# Fitting a small helical binder to an arginine-rich surface

The starting design is a 64-residue minibinder that lays its second and third helices against a GIY-YIG catalytic domain-containing protein from Micrococcales.

Target sequence: MSLAAKQLLRPASLVRVNDAGTAPKQMGVYGWWFEPGCLPTPVLPHPTADGFELLYVGIAPRKPAVVGSSSKSQLRARLATHARKDASRSTLRLTLGVLLSDELDLTAGMHRGRVNWGPVGEQALTAWMRQHARISWVVDSAPWIVEEELLESVPLPLNISGKDGPFTQSLSVRRQQTRSTARAQL

Starting binder: MTIEELIKRYDADMYQDYLDNKEFLEKAKASGDEKKIEIAEKLVKDWVELFKDEAYDMIKPYLQ

Co-folded model of the target and the binder:
């Protein structure tokens, strides 16, 4: 496992979601850490820090056909998108909203050709994330290599692409049902 | 590289939304419901604008 992957799994400290803006404008890998039991995820040996469990990782930039290292695609921008924007711009927010829809009374709607939770729902989700989640990051020049290592090595139930299992399949179905239901209301 | 190939490489969830919006539009056209067609055309158009805004750096080399 690369040094960057080991560093992400053992962060020196976790950063509050409200402080996502302190992330550097550099390429890297990031982790989203959650209080145990705050989500209906399977009980697995997740990495832990400060009593939080690592459930989601991501990268900036994505692995493109053409590498662009001086773009909006960098840690600060990507973390700010997850922390403050909406589900139409963040798969993490879509996934969290699906899992929390009953708890937060979320209703999916179509916004600019994608699902989000509407202004009130997105504010509720942001407040929930600020309370129950933490973030960390590692600067790295080839973050897609680090992501692949992490996805293969640790249980990351909120990263469902390319993974199998009952929770992953259920979450995938629920996300698609959410999309279909939102379109049916048009 | 086509715009569809760029979408697929960018984000699988965005690609699924693209396919779903296109299907919704085709069903609206088949129904003949002019109001539903207008709604569906707006979904596709708005999605394309969102994709261009989100993926500008990735697609910039292919816009020339």
């Amino acid at each position: 496992m690369s040094l960057a992957a080991k560093q992400l799994l053992r962060p020196a400290s976790l950063v509050r979601v409200n402080d996502a803006g302190t992330a550097p404008k550099q390429m890297g890998v990031y982790g989203w850490w959650f209080e145990p039991g705050c989500l209906p995820t399977p009980v697995l040996p997740h990495p832990t820090a400060d009593g939080f469990e690592l459930l989601y990782v991501g990268i900036a930039p994505r692995k493109p056909a053409v590498v662009g290292s001086s773009s909006k695609s960098q840690l600060r921008a990507r973390l700010a998108t997850h922390a403050r924007k909406d589900a139409s711009r963040s798969t993490l927010r879509l996934t969290l909203g699906v899992l929390l829809s009953d708890e937060l009374d979320l209703t999916a709607g179509m916004h600019r050709g994608r699902v989000n939770w509407g202004p009130v729902g997105e504010q509720a989700l942001t407040a929930w994330m600020r309370q129950h989640a933490r973030i960390s990051w590692v600067v790295d020049s080839a973050p897609w290599i680090v992501e692949e290592e992490l996805l293969e090595s640790v249980p990351l139930p909120l990263n469902i692409s390319g993974k199998d299992g009952p929770f992953t399949q259920s979450l995938s179905v629920r996300r698609q049902q959410t999309r279909s239901t939102a379109r049916a209301q048009l | 590289m086509t715009i569809e190939e760029l979408i697929k490489r960018y984000d699988a969830d965005m690609y699924q939304d693209y396919l779903d919006n296109k299907e919704f539009l085709e069903k609206a056209k088949a129904s003949g419901d002019e109001k539903k067609i207008e709604i569906a055309e707006k979904l596709v158009k708005d999605w394309v604008e969102l994709f261009k805004d989100e993926a500008y750096d990735m697609i910039k080399p292919y816009l020339q």

The binder's helix 2 presents aspartates to the target's Arg114, Arg175, Arg179 and Arg183. Helix 3 rests hydrophobic side chains against the target's Met110, Gly113, Arg114 and Leu186, then runs past loops carrying Arg89 and Ser71. Near the end of helix 1, the binder also meets the target's Arg62.

Every complex here is modeled, so structures and binding outcomes alike are predictions, not measurements. Each mutant is compared with the parent sequence, meaning the best design so far.

## 1. N21D

What's the call on N21D: keep, cut or indifferent? Cut; predicted binding is far worse.

On helix 2, Asn21 hydrogen-bonds to the target's Gly113 backbone and to Arg183. The mutant has no reliable placement on the target. Aspartate is nearly the same shape but lacks the amide's hydrogen-bond donor, which the target backbone may require.

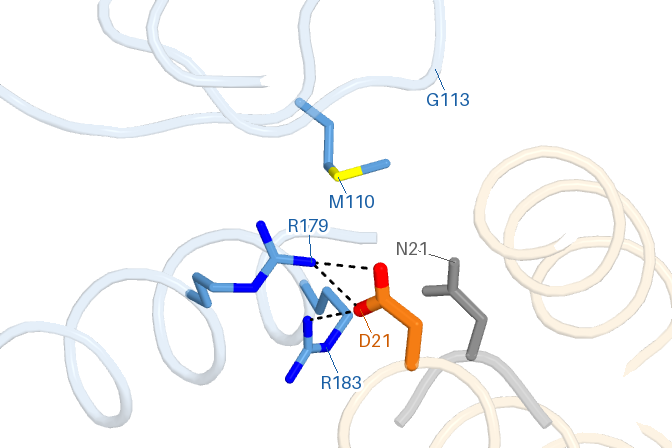
N21D, with the old side chain in gray, the new one in orange, and the target's Met110, Gly113, Arg179 and Arg183 in blue. Dashes in these pictures mark polar contacts in a single prediction; some don't hold up in repeat predictions, and the text doesn't count them.

## 2. I39Q

Is the I39Q mutant likely to gain or lose affinity? It is predicted to lose affinity, so isoleucine stays.

Either side chain at this helix 3 position touches the target's Leu186, but with glutamine, the binder's nearby Leu43 loses contact with Met110 and Leu186. A polar amide probably unsettles this small hydrophobic cluster.

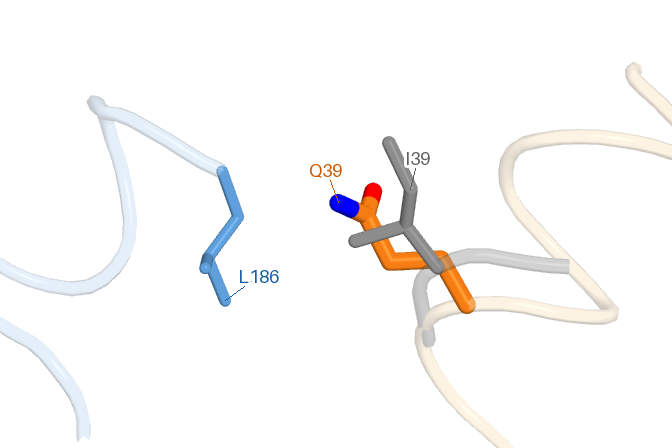
I39Q beside the target's Leu186.

## 3. D13T

What does D13T do to affinity? Nothing meaningful; computed affinity holds steady, and the parent sequence stands.

Asp13, on helix 2, hydrogen-bonds to the target's Thr91 and forms salt bridges with Arg175 and Arg179. Threonine instead rests against Thr91 and hydrogen-bonds to Arg175, which apparently compensates for the missing charge.

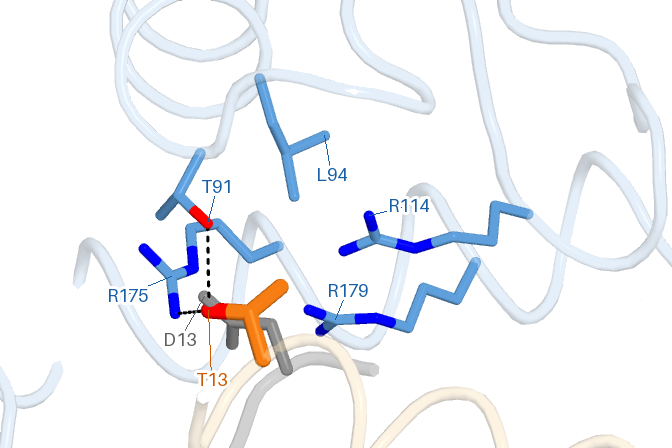
D13T among the target's Thr91, Arg175 and Arg179.

## 4. D57W

If we swap in D57W, does the binder hold on any differently? Yes, its predicted hold loosens, and the swap is dropped.

Asp57, late in helix 3, hydrogen-bonds to the target's Ser71 and the backbone of Lys72. Tryptophan lies against Ser70 and Ser71 without those bonds, while the binder's Leu50 and Asp53 lose the target's Arg89. The bulky ring seems poorly suited to this polar loop.

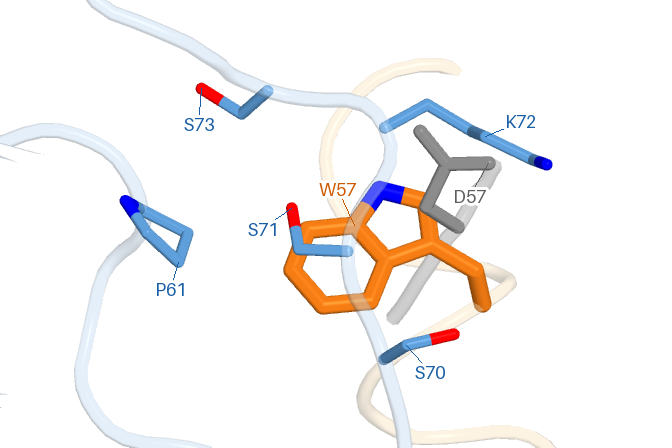
D57W near the target's Ser70, Ser71 and Lys72.

## 5. F24G

How would binding shift if the binder took on F24G? It is expected to weaken sharply, so the parent sequence is unchanged.

Phe24, on helix 2, leans on the target's Arg183 and Leu186. With glycine, no dependable bound arrangement emerges. Removing the side chain takes away packing, and glycine's flexibility may also destabilize the helix.

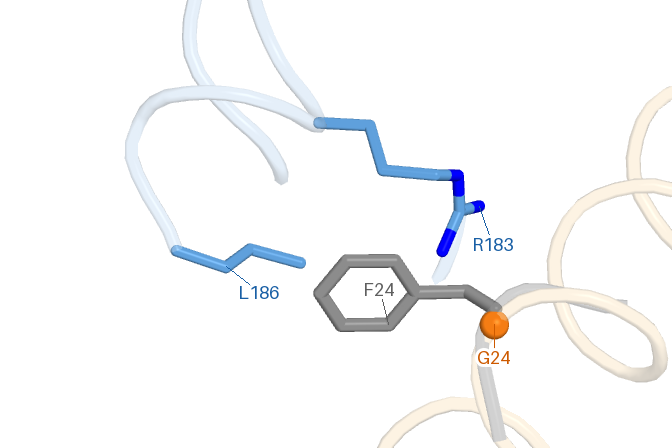
F24G opposite the target's Arg183 and Leu186.

## 6. D13G

Suppose D13G is introduced: what happens to binding? It is predicted to weaken, and aspartate stays.

Glycine keeps none of Asp13's links to the target's Thr91, Arg175 and Arg179. Over on helix 3, Trp47 and Asp53 lose their target contacts too. Since threonine is tolerated, this position probably needs a side chain that engages the target, though not necessarily a charged one.

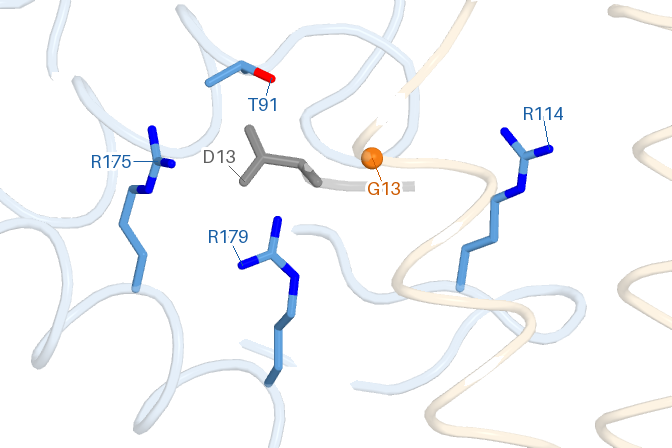
D13G with the target's Thr91, Arg114, Arg175 and Arg179.

## 7. M1Y

Is M1Y one to keep, cut or shrug at? Cut; modeled binding worsens.

Met1, at the binder's N-terminus, has no lasting contact with the target. Tyrosine reaches the target's Val66, but the binder loses Met14's packing against Arg114, Glu54's salt bridge to Arg89 and Asp57's hydrogen bond to Ser71. The new contact at the edge may pull the binder out of position elsewhere.

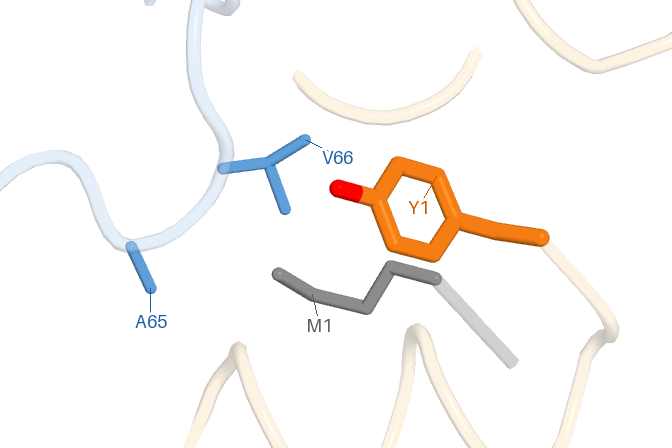
M1Y near the target's Ala65 and Val66.

## 8. W47L

Should we expect W47L to gain or lose affinity? The prediction is a gain, and this mutant becomes the parent sequence.

In the middle of helix 3, leucine sits against the target's Gly113 and Arg114, just as tryptophan does. The binder's Asp17 adds a backbone hydrogen bond with the target's Arg183. With the local partners unchanged, the cause is unclear, though a smaller side chain may let the helices seat better.

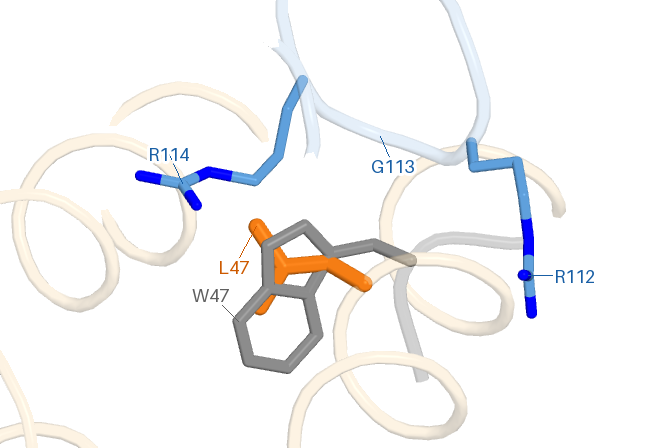
W47L against the target's Arg112, Gly113 and Arg114.

## 9. D53E

What effect does D53E have on affinity? It raises predicted affinity, and joins W47L in the parent sequence.

Asp53, on helix 3, forms a salt bridge with the target's Arg89. Glutamate, longer by one methylene, pairs with both Arg89 and Arg112. The binder's Leu50 also picks up Arg112, although Leu43 loses Gly113. Extra reach with the same charge plausibly explains the gain.

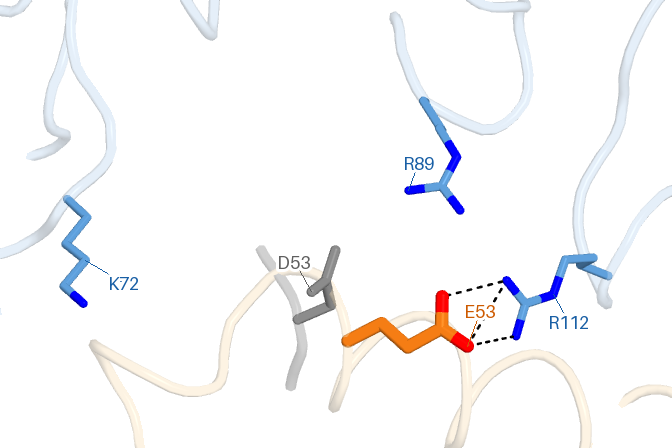
D53E with the target's Lys72, Arg89 and Arg112.

## 10. A55Y

With A55Y swapped in, does the binder grip any differently? Not really; predicted binding is about the same, so alanine stays.

Ala55, on helix 3, makes no consistent target contact, whereas tyrosine touches and hydrogen-bonds to the target's Arg62. The binder's Tyr10 and Met58 gain packing too, but Asp13 loses its salt bridge to Arg179. The gains and the loss may cancel.

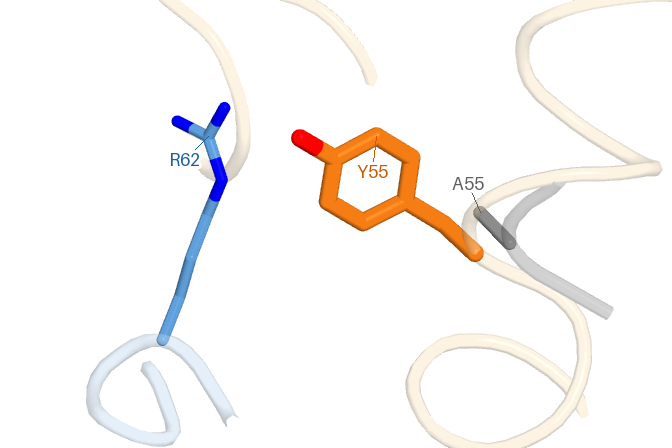
A55Y beside the target's Arg62.

## 11. D20L+F24L

Which way would binding move with D20L+F24L? It is predicted to strengthen, and both helix 2 swaps enter the parent sequence.

Asp20 hydrogen-bonds to the target's Gln176 and forms a salt bridge with Arg183. Leu20 gives up those bonds and lies against Arg179 and Arg183, presumably using their hydrocarbon stems. Leu24 only grazes the target's Leu186, where phenylalanine contacts both it and Arg183. Farther off, the binder's Asp57 gains contact with Ser70 and a hydrogen bond to the Lys72 backbone. Because the swaps arrive together, neither can claim the credit alone.

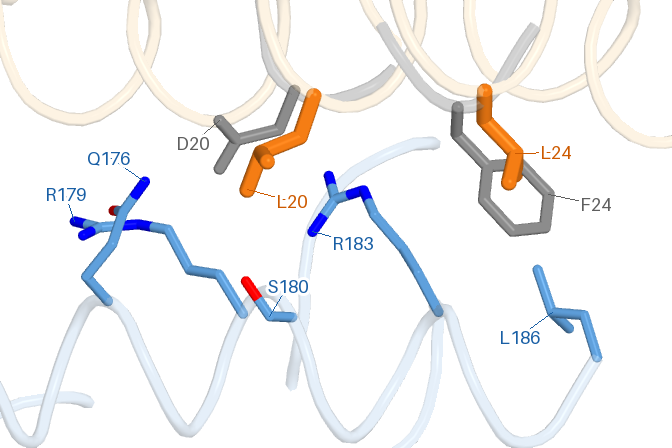
D20L+F24L facing the target's Gln176, Arg179, Arg183 and Leu186.

## 12. L20E

Suppose the binder now takes L20E: what becomes of binding? It is expected to weaken, so leucine stays.

Glutamate retains contact with the target's Arg179 and Arg183 and adds a salt bridge to Arg183, while the binder's Asp57 slips off Ser71. This suggests position 20 prefers a nonpolar side chain, perhaps because the salt bridge does not repay the cost of stripping water from a carboxylate.

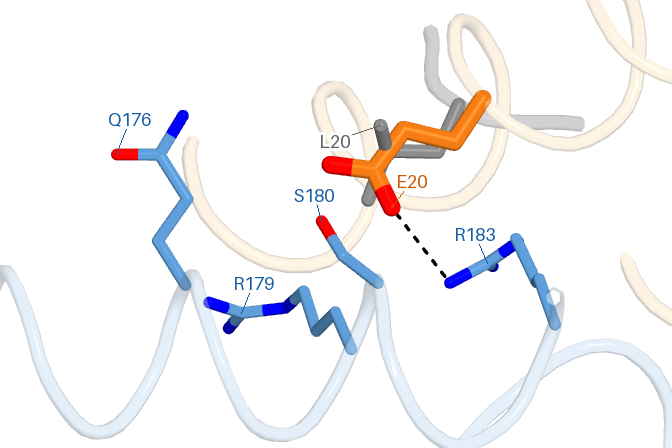
L20E alongside the target's Gln176, Arg179, Ser180 and Arg183.

## 13. Q16K

Keep, cut or indifferent on Q16K? Indifferent; computed binding is flat, and the swap is not carried forward.

Gln16, on helix 2, rests against the target's Arg179. Lysine does too, but brings positive charge close to Arg175 and Arg179. The binder's Asp13 gains a salt bridge to Arg114, while some packing at the target's Arg62 and Ser71 disappears. The contacts don't clearly explain why the like charge is tolerated.

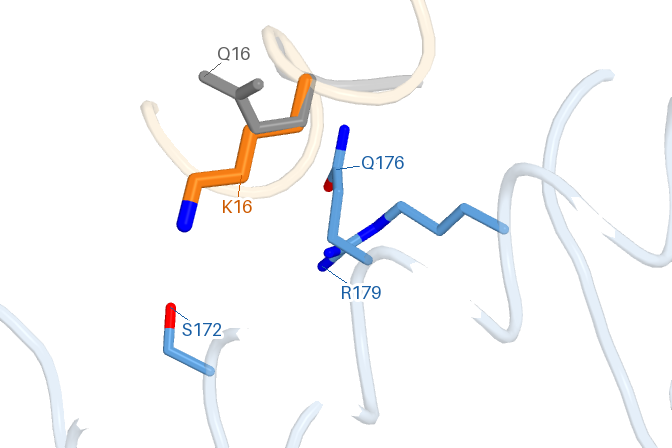
Q16K near the target's Ser172, Gln176 and Arg179.

## 14. E54P

Is affinity likely to rise or fall with E54P? It is predicted to fall, and glutamate is retained.

Glu54 forms a salt bridge with the target's Arg89, whereas proline merely brushes Ser71, Lys72 and Ser73. The binder's Asp17 gains packing against Arg183, but Tyr10, Asp11 and Asp57 each lose some. Besides removing the charge, proline lacks a backbone NH and probably distorts helix 3.

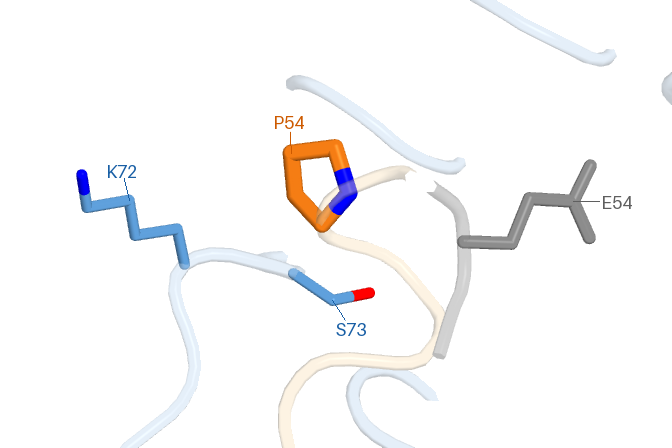
E54P, with the old binder overlaid on the new pose, near the target's Lys72 and Ser73.

## 15. Q16L

What does Q16L do to the binder's affinity? Little; predicted affinity holds, and glutamine stays.

Leucine contacts the target's Arg179 just as glutamine does. With polar, positive and hydrophobic side chains faring alike, position 16 appears permissive.

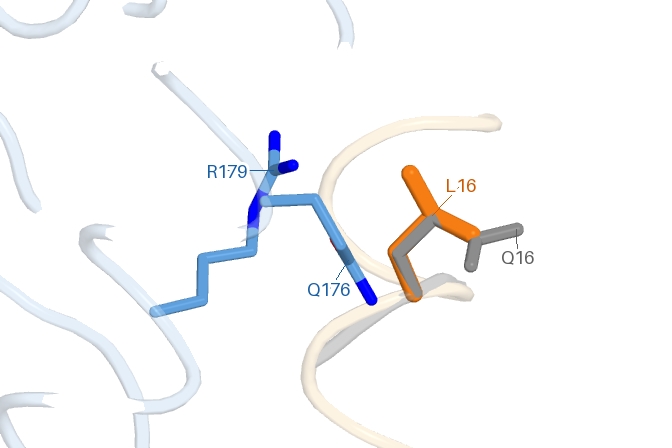
Q16L beside the target's Gln176 and Arg179.

## What this target wants

The best design carries D20L+F24L+W47L+D53E. Its interface is modeled with confidence, and it is predicted to bind far better than the start.

Final binder: MTIEELIKRYDADMYQDYLLNKELLEKAKASGDEKKIEIAEKLVKDLVELFKEEAYDMIKPYLQ

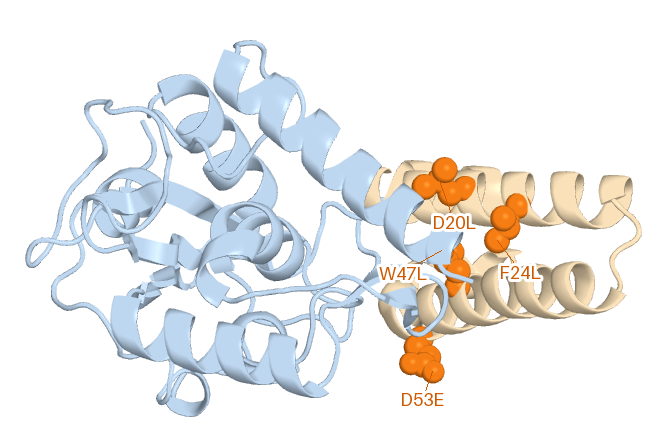
The whole final complex, with the target in pale blue, the binder in pale orange and the side chains that differ from the start as orange spheres.

The predictions favor a mix of acidic and aliphatic side chains against this target's arginines. In the final model, the binder's Asp11 pairs with Arg62, Asp13 with Arg175 and Arg179, and Asp17 with Arg114, Arg179 and Arg183. Glu53 and Glu54 meet Arg89, and glutamate's length at 53 brings Arg112 within reach. Yet a nearby arginine does not always call for an acid: threonine serves about as well at binder position 13, and leucine beats glutamate at 20.

Along helix 3, the favored binder offers a hydrophobic stripe of Ile39, Leu43, Leu47 and Leu50, with leucine preferred to tryptophan at 47. On helix 2, it keeps Asn21's neutral amide against the target's Gly113 backbone. Binder positions 16 and 55 leave some room for variation.

The predictions argue against aspartate at binder position 21, glycine at 13 or 24, proline at 54, a polar amide at 39, and large aromatic rings at 1 or 57. They favor intact helices and side chains that fit their own site without costing the binder its contacts elsewhere.